Learning the Interface of a Rieske Protein Binder, One Mutant at a Time

The target is a Rieske (2Fe-2S) protein from Pedobacter, and the sequence shown may be only one domain of it.

Target sequence: MQWIKVLDYLPEPESMVQIKVYHKKINITQYQHQFYAFASKCPHAGADLSSAWCEEGYIICPIHRYGYCLKTGKGKIGQGDYLRTYPLKIEDNGVLSK

Starting binder, a minibinder of 79 residues: MSRRARRLIRRFARVKKSPRAREIAERALREVSPAKHNQVLNLAITAAKYAGSPEQREMYRRGFRRLGAPEELIEFVLQ

Folding the sequences together gives this model.
């Protein structure tokens, strides 16, 4: 799979940008000077994570207090689920994903 | 203000069932980074629908504050 430029700018700290890539929607955020990409839907109930925020290294789903690790996608202790994450690369003031 | 933000404000007003919702949201967004407008509005809609318990309200307050939302909007959304 090839790298595709998905943004031609860098998201502001703690902002969240939702984009469509290969017929799927993903969210891109910057947290603590690192960039992360993850699926747009919460795996628990399918909630749109466009209303989510990041807290203590987790993406917080606003409906059921579920959280997912930004680095691994692993749900908090007791959840037993994963949020899909995607590779990112920063190049020429843009963001690439595959 | 983007077309998507205008659409979200209309939806927020419908969920809150209050004509003041549009004015409050528009005023709040002047204090919020443009990059976070849609995120704040989506949270406002979600909180208006689901906030019931003190624990849920506190969770939403943390989320709003993390995103830079002003207290006027937070208070209006959560009662």
């Amino acid at each position: 799979m090839q790298w595709i430029k998905v943004l031609d700018y860098l998201p502001e700290p703690e902002s969240m940008v939702q984009i469509k890539v290969y017929h799927k929607k993903i969210n891109i955020t910057q947290y603590q000077h690192q960039f992360y990409a993850f699926a747009s839907k919460c795996p628990h109930a399918g909630a749109d994570l466009s209303s989510a925020w990041c807290e203590e290294g987790y993406i917080i789903c606003p409906i059921h207090r579920y959280g997912y690790c930004l680095k691994t996608g692993k749900g908090k202790i007791g959840q037993g689920d994963y949020l899909r994450t995607y590779p990112l690369k920063i190049e020429d003031n843009g963001v690439l994903s595959k | 203000m983007s077309r998507r933000a205008r659409r979200l404000i209309r939806r927020f007003a419908r969920v809150k069932k209050s004509p003041r919702a549009r004015e409050i949201a528009e005023r709040a967004l002047r204090e919020v980074s443009p990059a976070k407008h849609n995120q704040v509005l989506n949270l406002a809609i979600t909180a208006a629908k689901y906030a019931g318990s003190p624990e849920q309200r506190e969770m939403y307050r943390r989320g709003f504050r993390r995103l830079g939302a002003p207290e006027e909007l937070i208070e209006f959304v959560l009662q």

The structures here are computed models, and every statement about binding is a prediction drawn from them, not a laboratory measurement.

The first mutant carries one swap, Leu67Asp, on helix 4 of the binder. Leu67 lies against the target's Trp53, a contact between two nonpolar side chains. Adding Leu67Asp to the binder should make binding much weaker, so the starting design remains the best design so far. The model no longer places the mutant on the target with any confidence, so there are no new contacts to read. The likely reason is that aspartate puts a negative charge where a greasy side chain had met an aromatic ring.

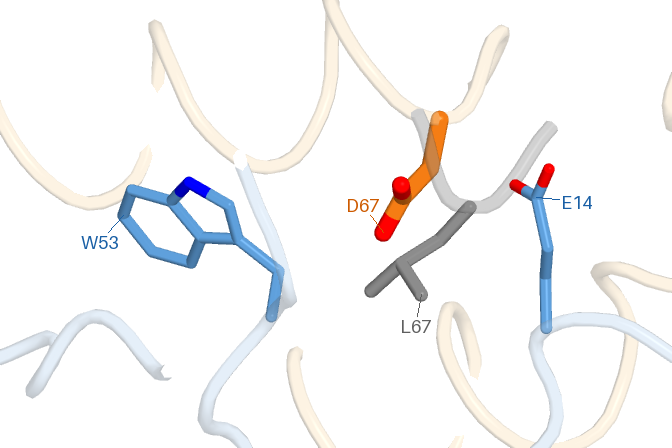
Close-up of Leu67Asp with the target's Glu14 and Trp53; the old side chain is gray, the new one orange and the target's residues blue. Each close-up shows one of several predicted models, with close polar atoms joined by dashes; the description keeps to bonds found in a majority of the models.

The next mutant is Met59Phe, also on helix 4. Met59 touches three target residues: Trp53, Pro62 and Arg65. The Met59Phe change seems to help, according to the prediction, and it is carried forward as the best design so far. Phe59 keeps all three contacts and adds the target's Ile60. A plausible reading is that a flat aromatic ring suits this mostly nonpolar patch, where it can cover more surface than the flexible methionine did.

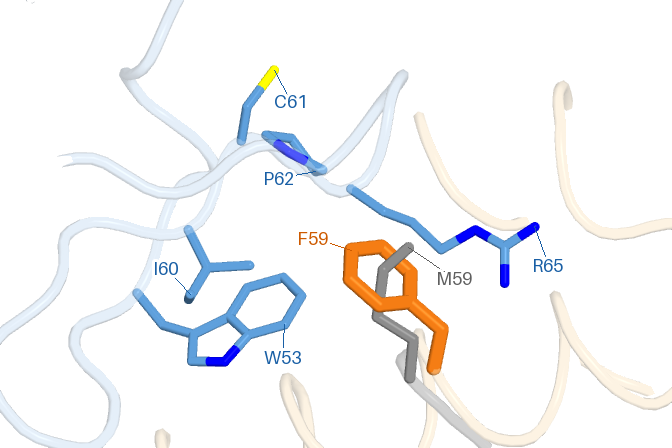
Close-up of Met59Phe with the target's Trp53, Ile60, Cys61, Pro62 and Arg65.

Two swaps now come together: Asn42Gln on helix 3 and Glu55Arg on helix 4. Asn42 rests on the target's Ser51, while the binder's Glu55 forms a salt bridge with the target's Arg65. The pair is classified, by prediction, as strongly affinity-reducing, and the best design so far is unchanged. No reliable placement emerges for the mutant. Glu55Arg would bring a positive charge toward the target's own arginine, which probably hurts, but Asn42Gln also lengthens a side chain at the interface, and nothing here separates the two effects.

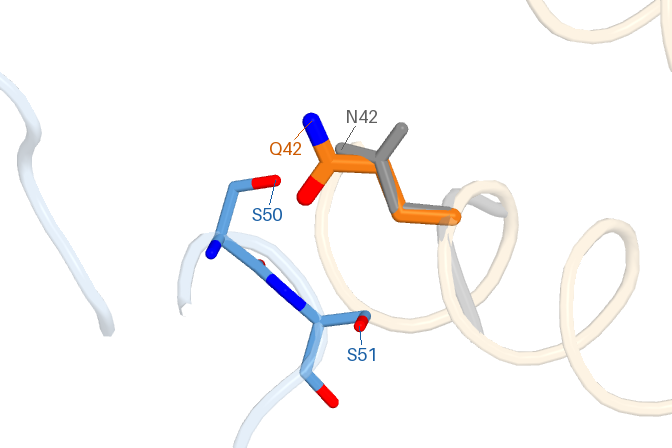
Close-up of Asn42Gln, laid onto the earlier design's pose, with the target's Ser50 and Ser51.

Thr46Val swaps a residue on helix 3 that sits against the target's Pro62. Threonine and valine are close in size, but valine has a methyl group in place of the hydroxyl. Probably, Thr46Val leaves the binder binding the target more tightly, and it becomes part of the best design so far. Val46 still rests on Pro62, and elsewhere the binder's Lys36 gains a hydrogen bond to the backbone of the target's Pro13. The simplest inference is that a fully nonpolar side chain is a better neighbor for proline.

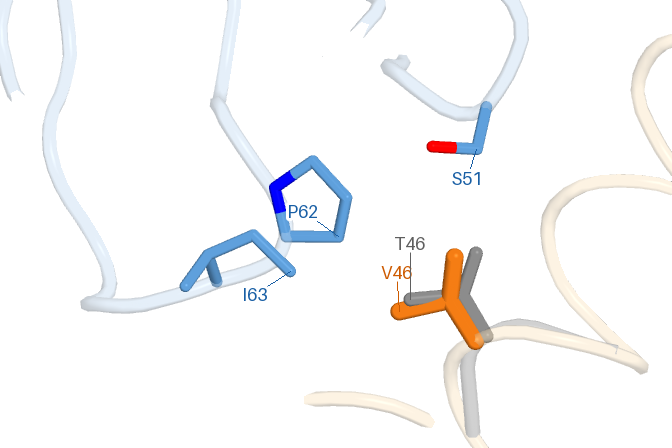
Close-up of Thr46Val with the target's Ser51, Pro62 and Ile63.

The following mutant joins two swaps on helix 3, Ala35Tyr and Leu43Phe. Ala35 is a small residue beside the target's Glu12, and Leu43 lies against the target's Trp53. Following Ala35Tyr and Leu43Phe, predicted binding to the target is greatly reduced, and the best design so far stands. The model finds no trustworthy arrangement for the pair. Both swaps add bulk, so crowding is a fair suspicion, though the result cannot say at which position.

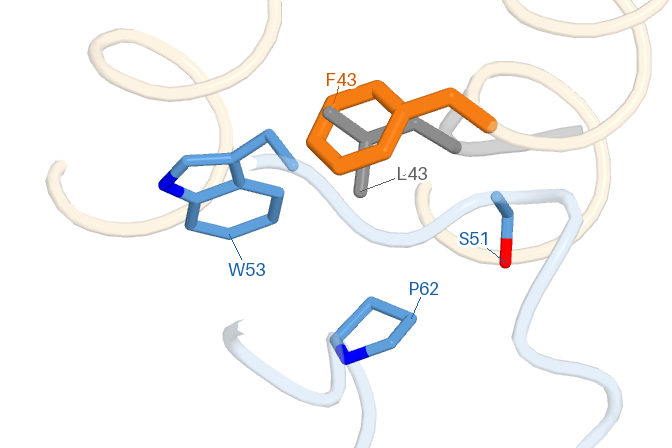
Close-up of Leu43Phe with the target's Ser51, Trp53 and Pro62.

Arg62His changes a helix 4 residue whose positive charge pairs with the target's Glu55 in a salt bridge. The predicted effect of Arg62His on binding is unfavorable, and the swap is not kept. His62 still reaches Glu55, resting against it and forming a hydrogen bond. Leu43 also picks up the target's Pro62, while Lys36 loses its hydrogen bond to the backbone of Pro13. Histidine is mostly uncharged at neutral pH, so it probably answers the glutamate's negative charge less well than arginine does.

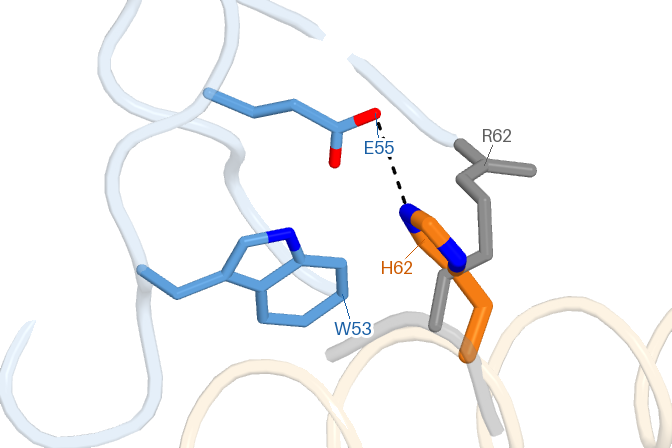
Close-up of Arg62His with the target's Trp53 and Glu55.

Tyr50Phe removes a single hydroxyl group from a helix 3 residue. The ring of Tyr50 sits against the target's Ile63. Adding Tyr50Phe to the binder should make binding no different, and the best design so far keeps its tyrosine. Phe50 makes the same contact with Ile63. It seems that the ring matters here and the hydroxyl adds little.

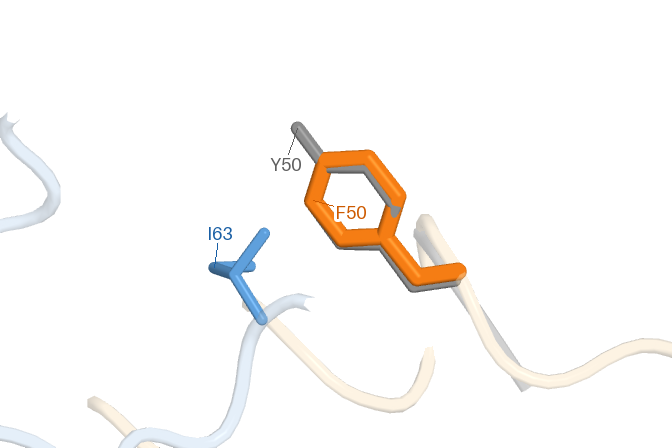
Close-up of Tyr50Phe with the target's Ile63.

Next come Leu43Asn on helix 3 and Arg66Met on helix 4, made together. Leu43 covers the target's Trp53. Arg66 touches the same tryptophan, and also forms a salt bridge with the target's Glu14 and a hydrogen bond to the backbone of Cys54. The combined change seems to hurt badly, by prediction, and neither swap is retained. The mutant has no dependable modeled position. Polar asparagine is a poor match for a tryptophan surface, but the arginine's polar contacts are lost as well, so the blame cannot be assigned from this mutant.

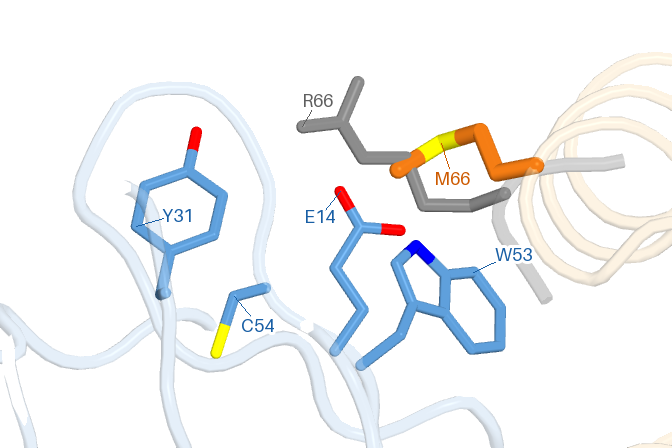
Close-up of Arg66Met with the target's Glu14, Tyr31, Trp53 and Cys54.

Arg66Val tests position 66 by itself. The arginine it replaces has the contacts just described: Glu14, Trp53 and the backbone of Cys54. The mutant is classified, by prediction, as affinity-neutral, and the best design so far keeps Arg66. Val66 holds on to Trp53 but gives up the salt bridge and the hydrogen bond. Lys36 loses its hydrogen bond to Pro13 as well, while Val46 gains contact with the target's Ile63. The arginine's polar contacts may therefore be worth little overall, perhaps because charged groups must give up water to make them.

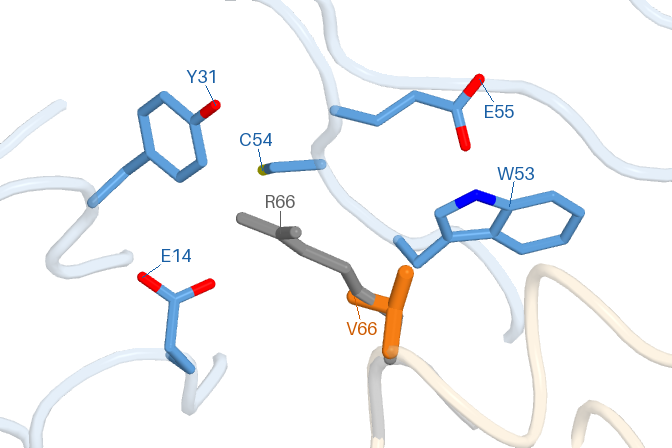
Close-up of Arg66Val with the target's Glu14, Tyr31, Trp53, Cys54 and Glu55.

Two more swaps arrive as a pair: Gln39Asn on helix 3 and Gln56Asp on helix 4. Gln39 hydrogen-bonds to the backbone of the target's Met16 and Ala52 and also rests on Met16. Gln56 has only a slight contact with the target's Arg65. Probably, Gln39Asn with Gln56Asp leaves the binder binding the target more tightly, and both are carried into the best design so far. Asn39 now hydrogen-bonds to the backbone of Ser50 and Ala52, and Asp56 forms a salt bridge with Arg65. Opposite charges meeting at position 56 offer an attractive explanation, but the two swaps were not tried apart.

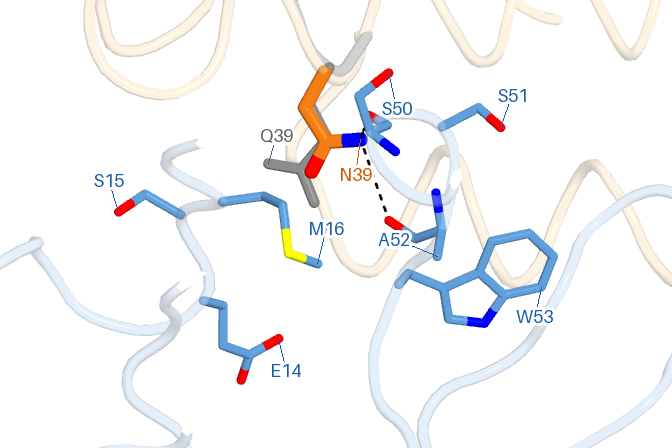
Close-up of Gln39Asn with the target's Glu14, Ser15, Met16, Ser50, Ser51, Ala52 and Trp53.

Gly63Leu places a side chain on helix 4 where there had been none. Gly63 makes only a slight contact with the target's Trp53. Following Gly63Leu, predicted binding to the target is greatly reduced, and the glycine stays. The model loses its confident placement of the binder. Since leucine is nonpolar, like much of the surface nearby, size is the likelier problem: there may be no room for a side chain here.

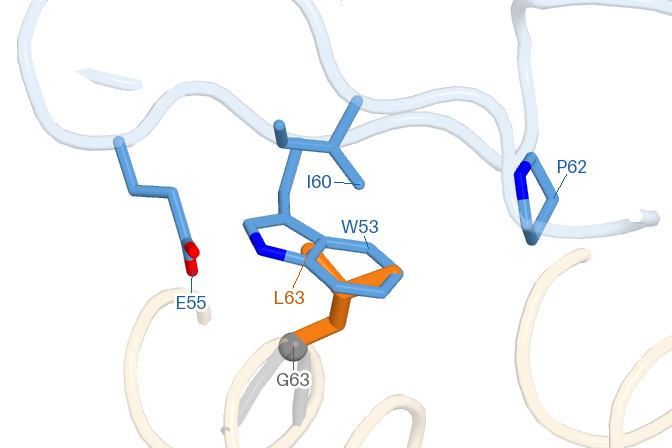
Close-up of Gly63Leu, laid onto the earlier design's pose, with the target's Trp53, Glu55, Ile60 and Pro62.

Leu43Glu returns to helix 3. In the current design, Leu43 touches both Trp53 and Pro62 of the target. The predicted effect of Leu43Glu on binding is strongly unfavorable, and the best design so far does not change. Again the mutant cannot be placed reliably. A negative charge set against tryptophan and proline probably costs the nonpolar contact and gains no partner in return.

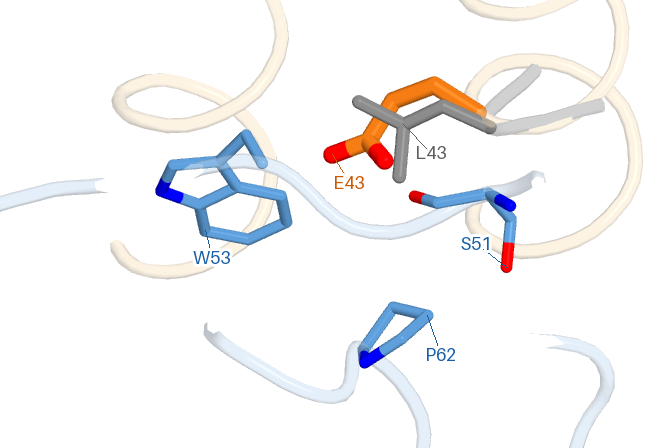
Close-up of Leu43Glu, laid onto the earlier design's pose, with the target's Ser51, Trp53 and Pro62.

Ile24Val on helix 2 and Arg66Thr on helix 4 form the next mutant. Ile24 has no steady contact with the target, whereas Arg66 still has its salt bridge to Glu14, its place against Trp53 and its hydrogen bond to the backbone of Cys54. Adding Ile24Val and Arg66Thr to the binder should make binding tighter, and both join the best design so far. Thr66 keeps only the Trp53 contact, Val24 still touches nothing steadily, and Arg62 now rests on the target's Glu55 as well. As with valine, a small side chain at 66 appears sufficient, but the contacts do not show which swap brings the gain.

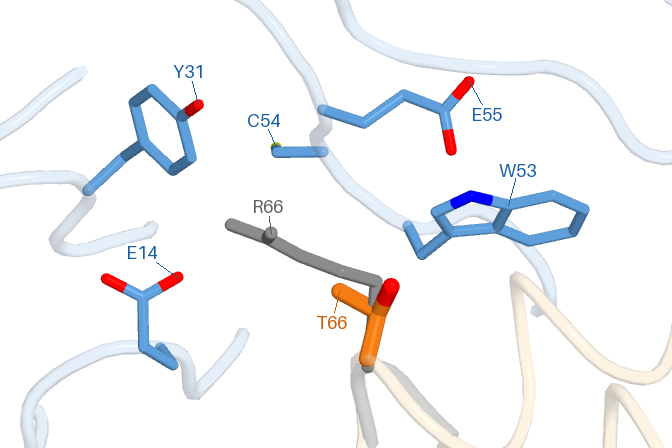
Close-up of Arg66Thr with the target's Glu14, Tyr31, Trp53, Cys54 and Glu55.

Leu43Met is a gentler swap at position 43, one nonpolar side chain for another. Leu43 lies against the target's Trp53. The Leu43Met change seems to hurt badly, by prediction, so leucine remains. Yet Met43 still touches Trp53, and the binder's Glu55 even gains a salt bridge with the target's Arg65. On the other side of the ledger, Leu67 loses its contact with Trp53. That loss may contribute, but the contacts do not fully explain so large a drop.

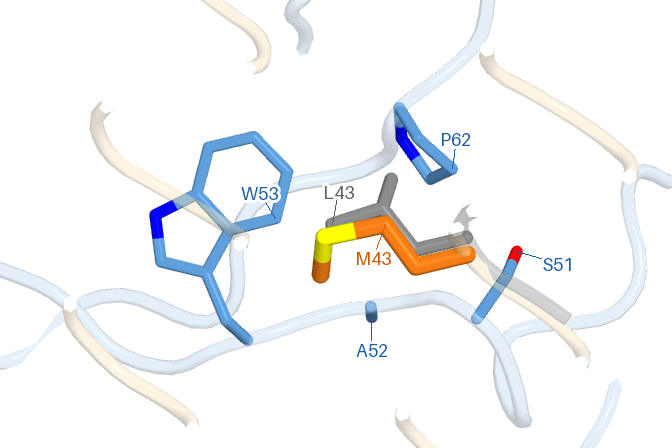
Close-up of Leu43Met with the target's Ser51, Ala52, Trp53 and Pro62.

Glu55Ala and Gly63Arg are both on helix 4. In this design the binder's Glu55 has only a slight contact with the target's Arg65, and Gly63 a similarly slight one with Trp53. The pair is classified, by prediction, as strongly affinity-reducing, and neither swap is kept. No confident arrangement survives. Arginine at 63 is large, and its bulk is a reasonable suspect given the result with leucine there, although the loss of Glu55 may also play a part.

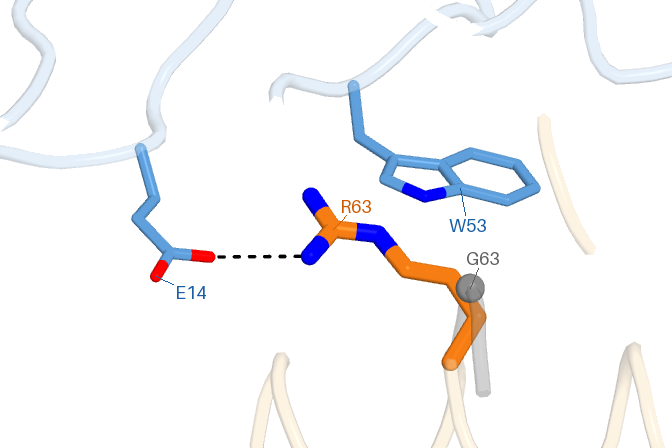
Close-up of Gly63Arg with the target's Glu14 and Trp53.

Asn39Leu replaces a polar helix 3 residue with a nonpolar one. Asn39 hydrogen-bonds to the backbone of the target's Ser50 and Ala52. Probably, Asn39Leu leaves the binder binding the target much less tightly, and asparagine is retained. Leu39 rests on Ser15 and Met16 instead. Asn42 gains a hydrogen bond to the backbone of Ser50, while Arg62 no longer rests on Glu55. Leucine's side chain cannot form hydrogen bonds, so the new nonpolar contact probably does not repay those lost at position 39.

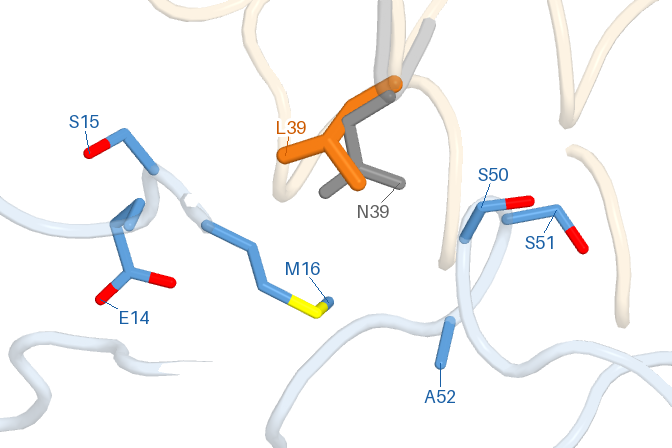
Close-up of Asn39Leu with the target's Glu14, Ser15, Met16, Ser50, Ser51 and Ala52.

Tyr50Val on helix 3 and Arg62Lys on helix 4 are made together. Tyr50 sits against the target's Ile63, and Arg62 both rests on the target's Glu55 and forms a salt bridge with it. Following Tyr50Val and Arg62Lys, predicted binding to the target is reduced, and the best design so far is left as it was. Lys62 preserves both contacts with Glu55, but Val50 has no steady contact with the target. The loss of the ring at 50 is the likelier cause, though the pair does not prove it.

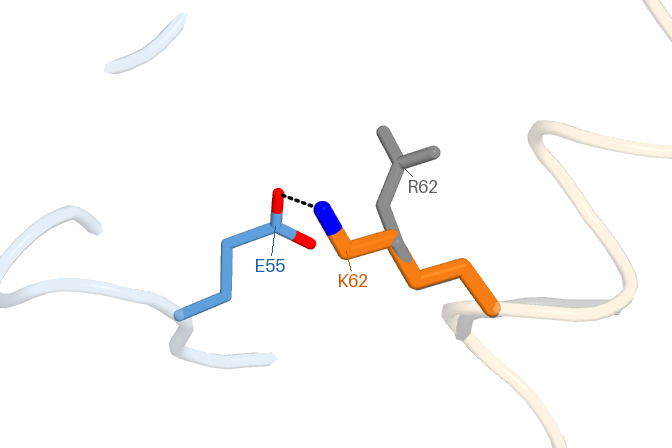
Close-up of Arg62Lys with the target's Glu55.

The overall best design therefore combines Met59Phe, Thr46Val, Gln39Asn, Gln56Asp, Ile24Val and Arg66Thr. It is predicted to bind far better than the starting binder, and its modeled interface is confident.

Final binder sequence: MSRRARRLIRRFARVKKSPRAREVAERALREVSPAKHNNVLNLAIVAAKYAGSPEDREFYRRGFRTLGAPEELIEFVLQ

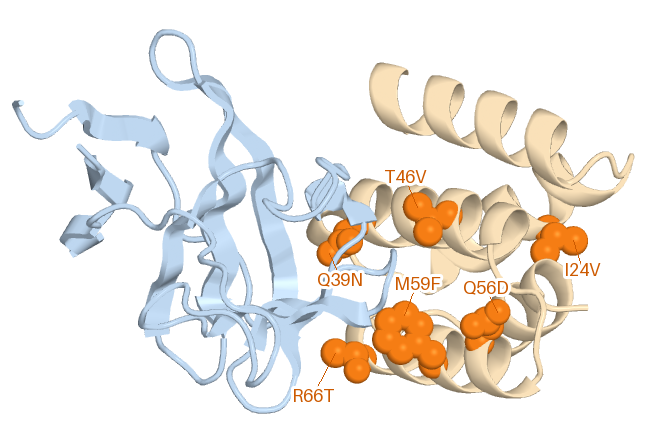
The whole final complex, with the target in pale blue, the binder in pale orange and the side chains that differ from the start as orange spheres.

What do the predictions favor against this target? At its center is a nonpolar surface built around Trp53 and Pro62. Leucine at binder positions 43 and 67 suits it, as do phenylalanine at 59 and valine at 46. Position 43 is especially demanding: glutamate and even methionine are predicted to cost a great deal there. Position 50 favors an aromatic ring against Ile63, with or without the hydroxyl.

Around that center, polar side chains need definite partners. Asparagine at 39 suits the exposed backbone of Ser50 and Ala52, where leucine does not. Arginine at 62 suits Glu55 better than histidine; lysine keeps the contacts but was tried only alongside another swap. Aspartate at 56 probably suits Arg65, with the same reservation. At 66, a small side chain such as valine or threonine can stand in for arginine.

The predictions also advise against a charge facing Trp53 from position 43 or 67, and against a bulky side chain in place of Gly63. Positive charge at 55, close to the target's Arg65, looks risky too, though that swap was never tested alone.